Student: The target is a universal stress protein from Lactobacillaceae.

Target sequence: MLSNSYKRILVPIDGSKATPKVMETAIQVARLNDAHLDILNVAQVNQLADGYADILALSEDQTFDLVQLVTARLRDLKEEALQAGVKSVDIHVRFGNPKQVIAKDFPLDHQPDLIVMGRTGLTALERVLVGSVTAYVQRFAPCDVLTVRI

Starting minibinder sequence: SERERERERIFEALEELANRADRKIRRAEREGADNEALMNIAPIIIYLQVLFKKIFALDEDEDEDEEEEREIKRRKKELMARIEALEKELEEL

Modelled complex:
């Protein structure tokens, strides 16, 4: 291989506490490689609940606000990446199983050559739940995977 | 049980709504079409999925009084109506 330049970077985000660190790394890699950045959220209620307190205890107004905050975050992340100097950024929402979407469906559609993910996954549990999605993506994704220490 | 069949029916309707939205999003991306309206629908679908979990968590409490039971039934009907309305909106996109 005569080149190690990345051209299309996928960063799946889940709205968790890990998102800022993962995004920071994805932005840096995209800038250094002059790459296109795809920011992806695989929409799941379980991710939303894990990122916030007991969702069953919230009022309807609080629930609506929480959902709007998570989904509006993608637009904010795009603007953040553009302001940081990434020349080409798109945001995406998909539904379904994160393992399948991140490792197979999205790569089939968009041909990323790098996926940037958090090492510890979507929960606060360290090594017990670390990388259920990340481990699957590392094994089955058709491209390089960079894991970010949280 | 009748509660379990009702839960499955509404769950399946929500899953189908999400799957349909996903297919339209993927099509718009392949065709280079604007998908802003589809992106605005996504948070609404997630919100309905959260409402589903809240309603059916309450429905599992067997110590409900009659007033709570009527409110839960009303919320189930409202949820299904909102799913159906969003399906129609999605078809136009």
């Amino acid at each position: 291989m005569l080149s190690n330049s990345y051209k299309r970077i996928l960063v799946p985000i889940d709205g968790s506490k890990a998102t800022p660190k993962v995004m920071e790394t994805a932005i840096q890699v995209a800038r250094l490689n002059d790459a296109h950045l795809d920011i992806l959220n695989v929409a799941q209620v379980n991710q939303l609940a894990d990122g916030y307190a007991d969702i069953l205890a919230l009022s309807e107004d609080q629930t609506f606000d929480l959902v709007q905050l998570v989904t509006a975050r993608l637009r904010d992340l795009k603007e953040e990446a553009l302001q940081a100097g990434v020349k080409s950024v798109d945001i995406h929402v998909r539904f379904g199983n994160p393992k399948q979407v991140i490792a197979k469906d999205f790569p089939l559609d968009h041909q990323p050559d790098l996926i940037v993910m958090g090492r510890t996954g979507l929960t606060a549990l360290e090594r017990v739940l670390v990388g259920s999605v990340t481990a699957y993506v590392q094994r089955f994704a058709p491209c390089d995977v960079l894991t970010v220490r949280i | 049980s009748e509660r379990e069949r009702e839960r499955e029916r509404i769950f399946e309707a929500l899953e189908e709504l999400a799957n349909r939205a996903d297919r339209k999003i993927r099509r718009a991306e392949r065709e280079g079409a604007d998908n802003e309206a589809l992106m605005n629908i996504a948070p609404i679908i997630i919100y309905l999925q959260v409402l589903f979990k809240k309603i059916f968590a309450l429905d599992e409490d067997e110590d409900e009084d009659e007033e709570e039971e009527r409110e839960i039934k009303r919320r189930k009907k409202e949820l299904m109506a909102r799913i159906e309305a969003l399906e129609k909106e999605l078809e136009e996109l």

Tutor: All structures and binding effects discussed here are computed predictions, not measurements.

Student: How would K to F at position 54 change the binder's engagement with the target?

Tutor: It is predicted to weaken engagement greatly. In the starting design, our baseline, K54 on helix 2 hydrogen-bonds to the backbone of target I55, L56 and L58. Phenylalanine's side chain cannot make those bonds, which may be why the variant has no reliable placement on the target.

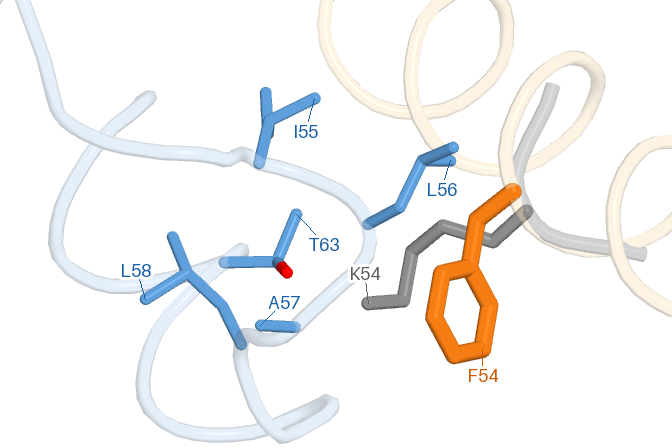
K to F at position 54 near target I55, L56 and L58, with the old side chain gray, the new one orange and target residues blue. Each close-up shows one of several predicted models, with close polar atoms joined by dashes; the text goes by what most predictions agree on, which may be fewer bonds.

Student: Does a variant with D to Y at position 22 and K to L at position 54 bind more tightly than the baseline?

Tutor: No, it is expected to bind far less tightly. Binder D22, on helix 1, lies against target F95 and hydrogen-bonds to its backbone. Tyrosine may be too bulky there, while leucine lacks lysine's bonding group. No convincing complex emerges, and either mutation could be responsible.

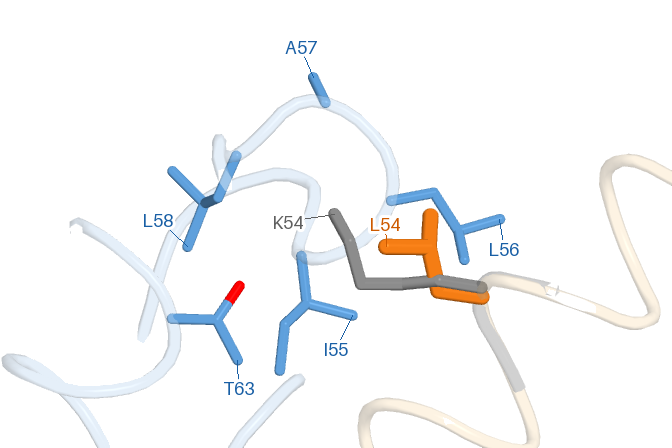
K to L at position 54, beside target I55, L56 and L58.

Student: Do D to G at position 22 and R to Y at position 75 hurt or help?

Tutor: They hurt predicted binding badly. Glycine removes the side chain that meets target F95, and tyrosine cannot reproduce the salt bridge from binder R75, on helix 3, to target E60. Both losses could matter, but the variant's own contacts are uncertain.

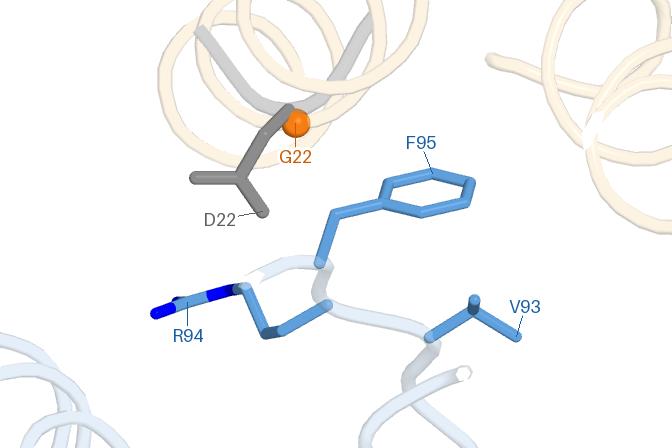
D to G at position 22, with target V93, R94 and F95.

Student: How would E to L at position 15 and N to E at position 35 change engagement?

Tutor: They greatly strengthen modelled engagement, and this variant becomes the baseline. Neither original residue has a steady target contact. Now L15 on helix 1 rests against target F95, while E35 on helix 2 touches target I91 and forms a salt bridge with K78. Leucine suits an aromatic surface and glutamate complements lysine, so both may contribute. Elsewhere, binder N40 loses its hydrogen bond to target R75.

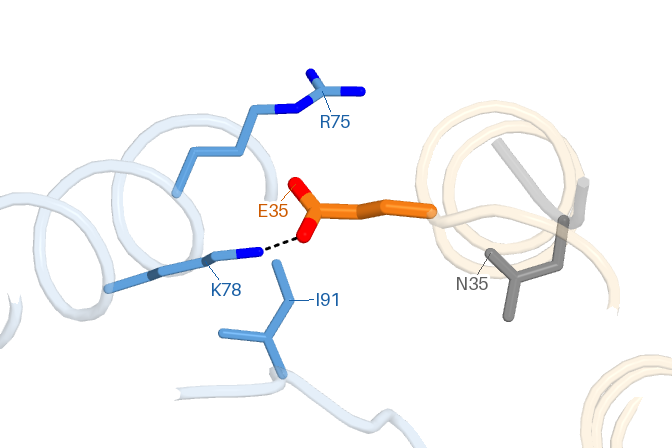
N to E at position 35, with target R75, K78 and I91.

Student: Is binding tighter with M to Y at position 39 and Q to Y at position 49?

Tutor: No, it is predicted to be much weaker. On helix 2, M39 sits against target R75 and I91, and Q49 touches target A43 and hydrogen-bonds to the Q44 backbone. The variant cannot be placed with confidence. Perhaps rigid rings fit poorly where flexible side chains sit.

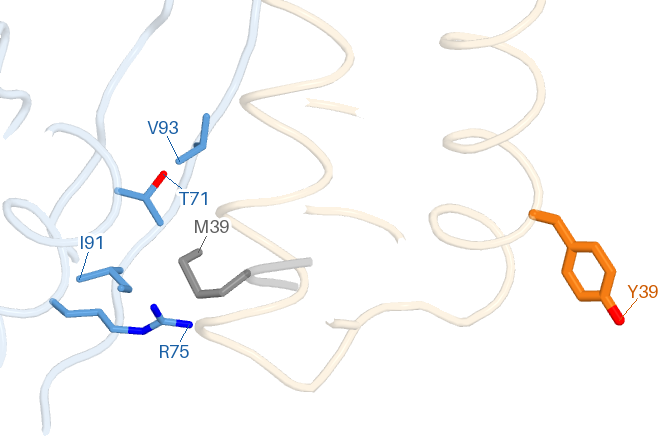
M to Y at position 39, near target T71, R75, I91 and V93.

Student: Do F to W at position 52 and K to R at position 53 help or hurt?

Tutor: They hurt computed binding severely. Binder F52 contacts target V45 and F95, whereas the larger tryptophan finds no lasting partner. Binder K53 lies against target L48 and I55, but arginine meets V45 instead. Binder L15, A18 and N19 also give way to A21 and I25 at target F95, so even conservative mutations can rearrange an interface.

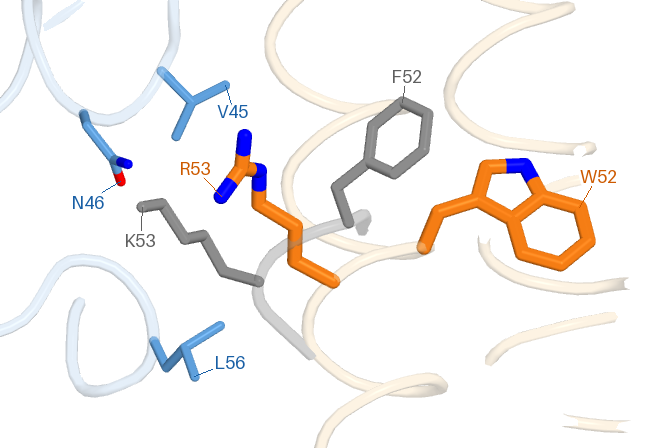
F to W at position 52 and K to R at position 53, with target V45, N46 and L56.

Student: What does A to N at position 57 do to engagement?

Tutor: It sharply weakens predicted engagement. Both residues touch target L56 from helix 2, so the local contact does not explain the result. Farther away, binder L15, N19 and D22 lose their packing against target F95, which may be the cost.

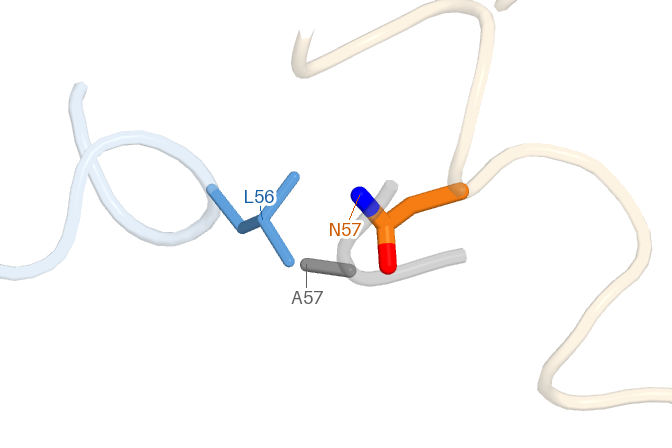
A to N at position 57, beside target L56.

Student: Does the variant with E to A at position 29 and K to M at position 54 bind more tightly?

Tutor: No, far less tightly in the prediction, with no dependable bound arrangement. Binder E29, on helix 1, hydrogen-bonds to target H92 and H110 and pairs with R94. In this baseline, binder K54 bonds to target T63 and the L58 backbone. Neither nonpolar replacement can supply those interactions, though their separate costs are unknown.

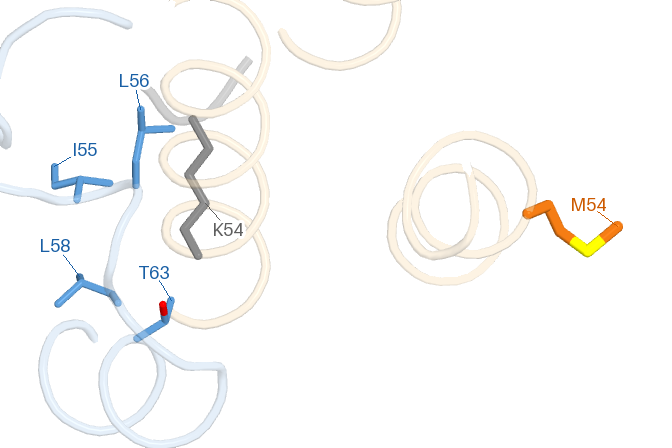
K to M at position 54, with target I55, L56, L58 and T63.

Student: Do E to A at position 35 and R to E at position 82 hurt or help?

Tutor: They are expected to hurt binding a great deal. Alanine gives up the salt bridge to target K78. Binder R82, on helix 3, pairs with target E60, which glutamate would probably repel. Either could explain why the modelled complex becomes unreliable.

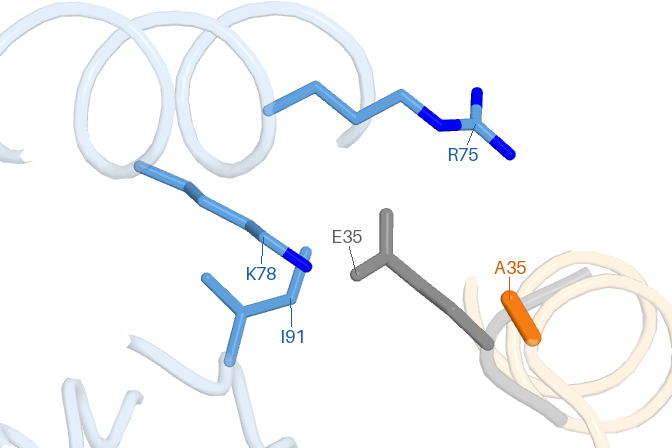
E to A at position 35, near target R75, K78 and I91.

Student: How would F to S at position 52 and E to R at position 78 affect engagement?

Tutor: They strengthen predicted engagement, and both join the baseline. Serine keeps the contact with target V45 but drops F95, while binder F56 moves from target V45 to N46. Position 78, on helix 3, has no steady target contact before or after. A smaller residue at 52 may let its neighbours settle, but the contacts do not clearly explain the gain.

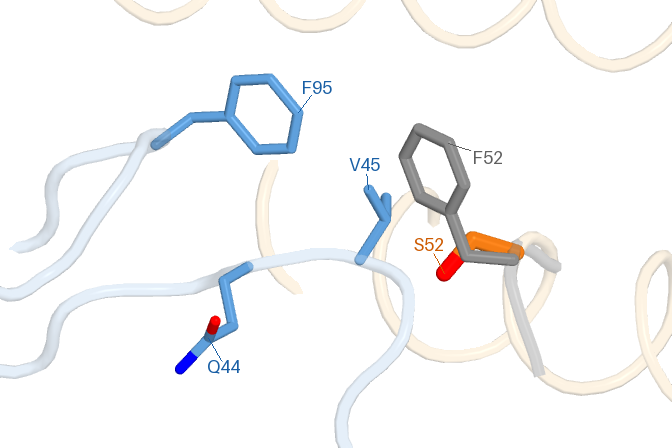
F to S at position 52, with target Q44, V45 and F95.

Student: Does Y to R at position 47 make binding tighter?

Tutor: No, modelled binding is far weaker. Binder Y47, on helix 2, spans target T63, F64 and V67, and arginine retains only V67. An aromatic ring probably covers this largely hydrophobic patch better than a charged chain. Binder K54 also loses its hydrogen bond to target T63.

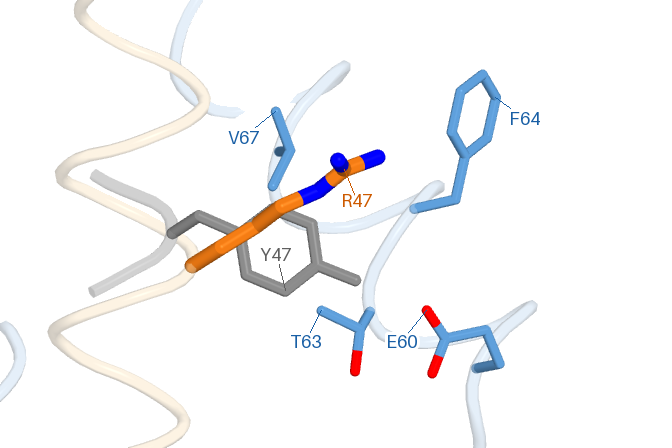
Y to R at position 47, with target E60, T63, F64 and V67.

Student: Do A to M at position 42 and I to H at position 45 help or hurt?

Tutor: They hurt predicted binding heavily, leaving the binder's placement unresolved. On helix 2, A42 meets target V93, and I45 meets both V93 and F95. Methionine may crowd that strand, and histidine may be too polar for it.

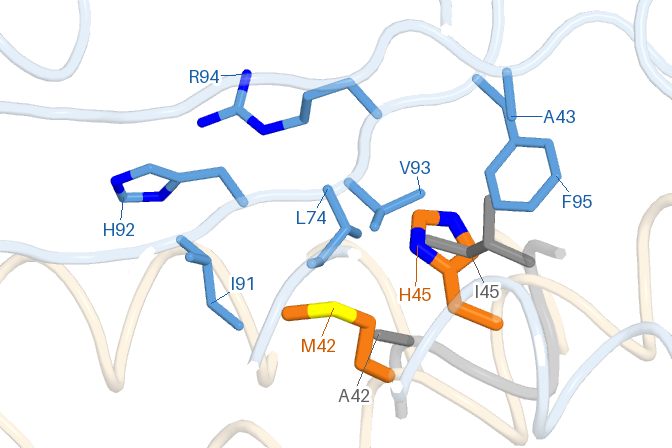
A to M at position 42 and I to H at position 45, near target I91, V93 and F95.

Student: How does engagement respond to E to P at position 35 and Q to Y at position 49?

Tutor: It is computed to weaken greatly. Proline touches target H92 in place of K78 and I91, losing the salt bridge. Tyrosine contacts target V45, N46 and A49 but lacks the bond to the Q44 backbone. The binder shifts, and its L15 leaves target F95. The new packing apparently cannot make up for these losses.

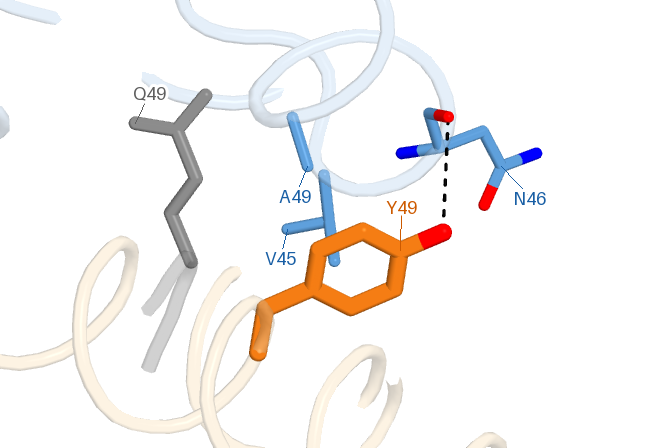
Q to Y at position 49, with target V45, N46 and A49.

Student: Is binding tighter with E to G at position 29 and I to A at position 46?

Tutor: No, it is expected to be much weaker, and no trustworthy complex is found. Glycine cannot maintain the polar links to target H92, R94 and H110, and may loosen helix 1. Alanine removes most of the helix 2 side chain covering target V67 and V70. The two effects cannot be separated.

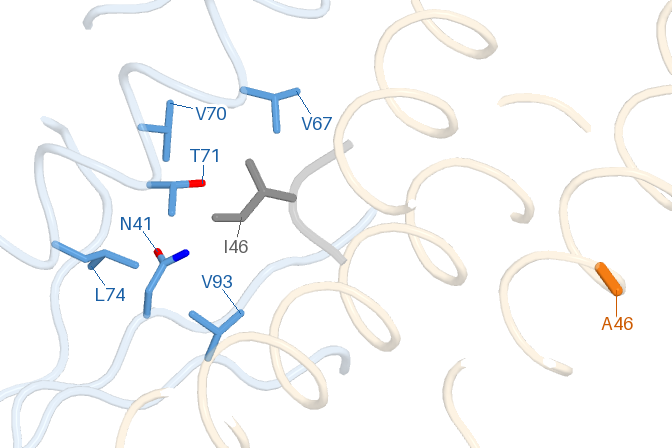
I to A at position 46, near target V67, V70, T71 and L74.

Student: Does P to E at position 43 hurt or help?

Tutor: It helps predicted binding and is carried into the baseline. Proline only grazes target V67 and T71, whereas glutamate hydrogen-bonds to target Q68. That bond, perhaps with a more regular helix 2, seems to outweigh binder E35 and M39 losing contact with target I91.

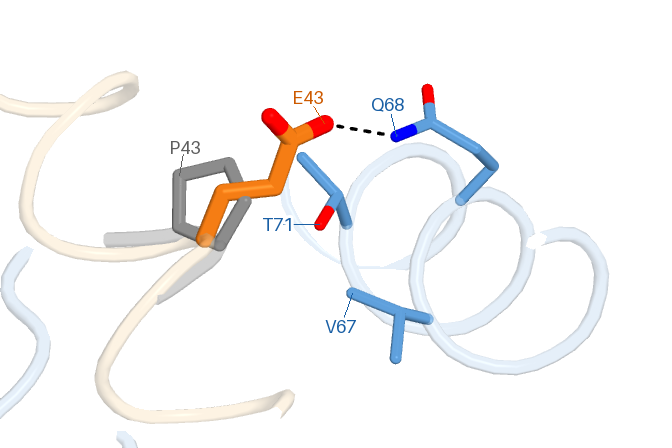
P to E at position 43, with target V67, Q68 and T71.

Student: How would N to G at position 19 and E to D at position 35 change engagement?

Tutor: They leave modelled engagement about the same, so the baseline stays. Position 19, on helix 1, only brushes target F95 either way. Aspartate preserves the salt bridge to target K78, although it sits near the similarly charged target D90. Charge may matter more than length here.

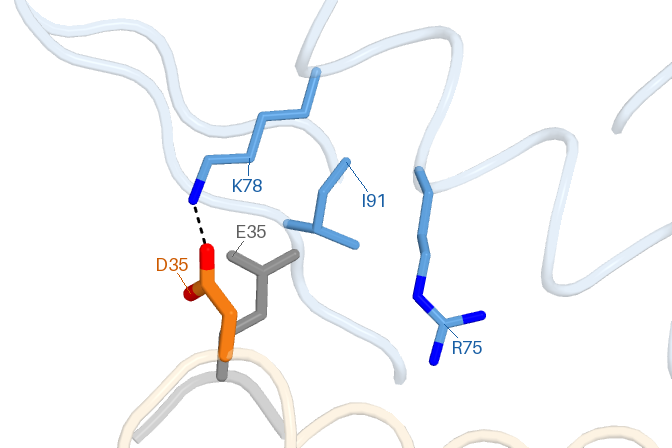
E to D at position 35, beside target R75, K78 and I91.

Student: Does the variant with A to Q at position 57 bind more tightly?

Tutor: No, it is predicted to bind about as tightly, and is not kept. Alanine simply touches target L56, while glutamine touches target I55 and L56 and bonds to their backbone. Those bonds may only repay the cost of shedding water. Its extra reach might explain why glutamine is tolerated where asparagine is not.

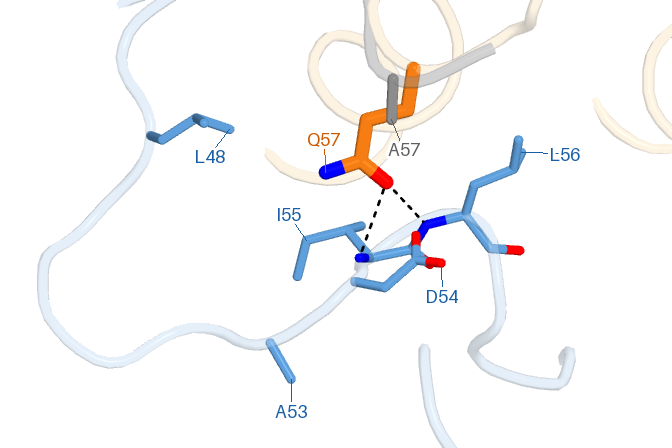
A to Q at position 57, near target D54, I55 and L56.

Student: Which design is best overall?

Tutor: The one with E to L at position 15, N to E at position 35, P to E at position 43, F to S at position 52 and E to R at position 78. Its predicted binding is far better than the starting design's.

Final sequence: SERERERERIFEALLELANRADRKIRRAEREGADEEALMNIAEIIIYLQVLSKKIFALDEDEDEDEEEEREIKRRKKRLMARIEALEKELEEL

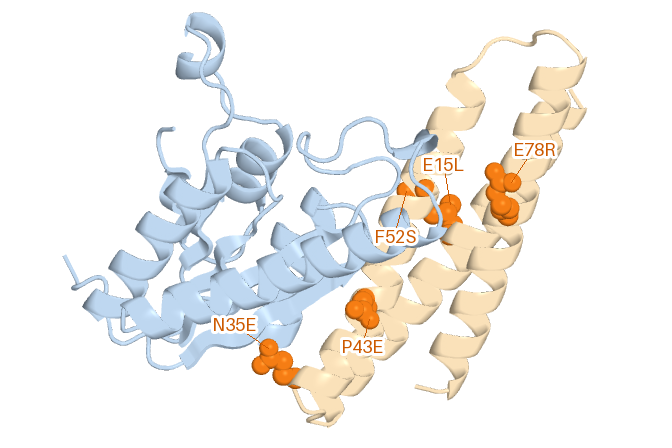
The final complex, with the target pale blue, the binder pale orange and the mutated side chains as orange spheres.

Student: What does this target want from a binder?

Tutor: The predictions favor hydrophobic cover on two surfaces. Binder L15, A18, a small A42 and I45 cover the target strand bearing V93 and F95. Binder I46 and an aromatic Y47 cover the target helix around F64, V67 and V70.

Around these, they favor matched polar groups. Acidic binder residues work at 22 for the target's F95 backbone, at 29 for its H92, R94 and H110, at 35 for its K78, and at 43 for its Q68. Binder Q49 and K54 bond to target loop backbones, a small S52 fits beside target V45, and a positive R82 meets target E60. Single mutations support the choices at 43, 47 and 54, while the rest depend on paired mutations or contacts alone.

The predictions argue against nonpolar replacements at binder position 54, arginine at 47 and asparagine at 57. Less certainly, they discourage extra bulk at 39, 42, 49 or 52 and the removal of salt bridges. Preserving these interactions looks safer than assuming that an added hydrogen bond will help.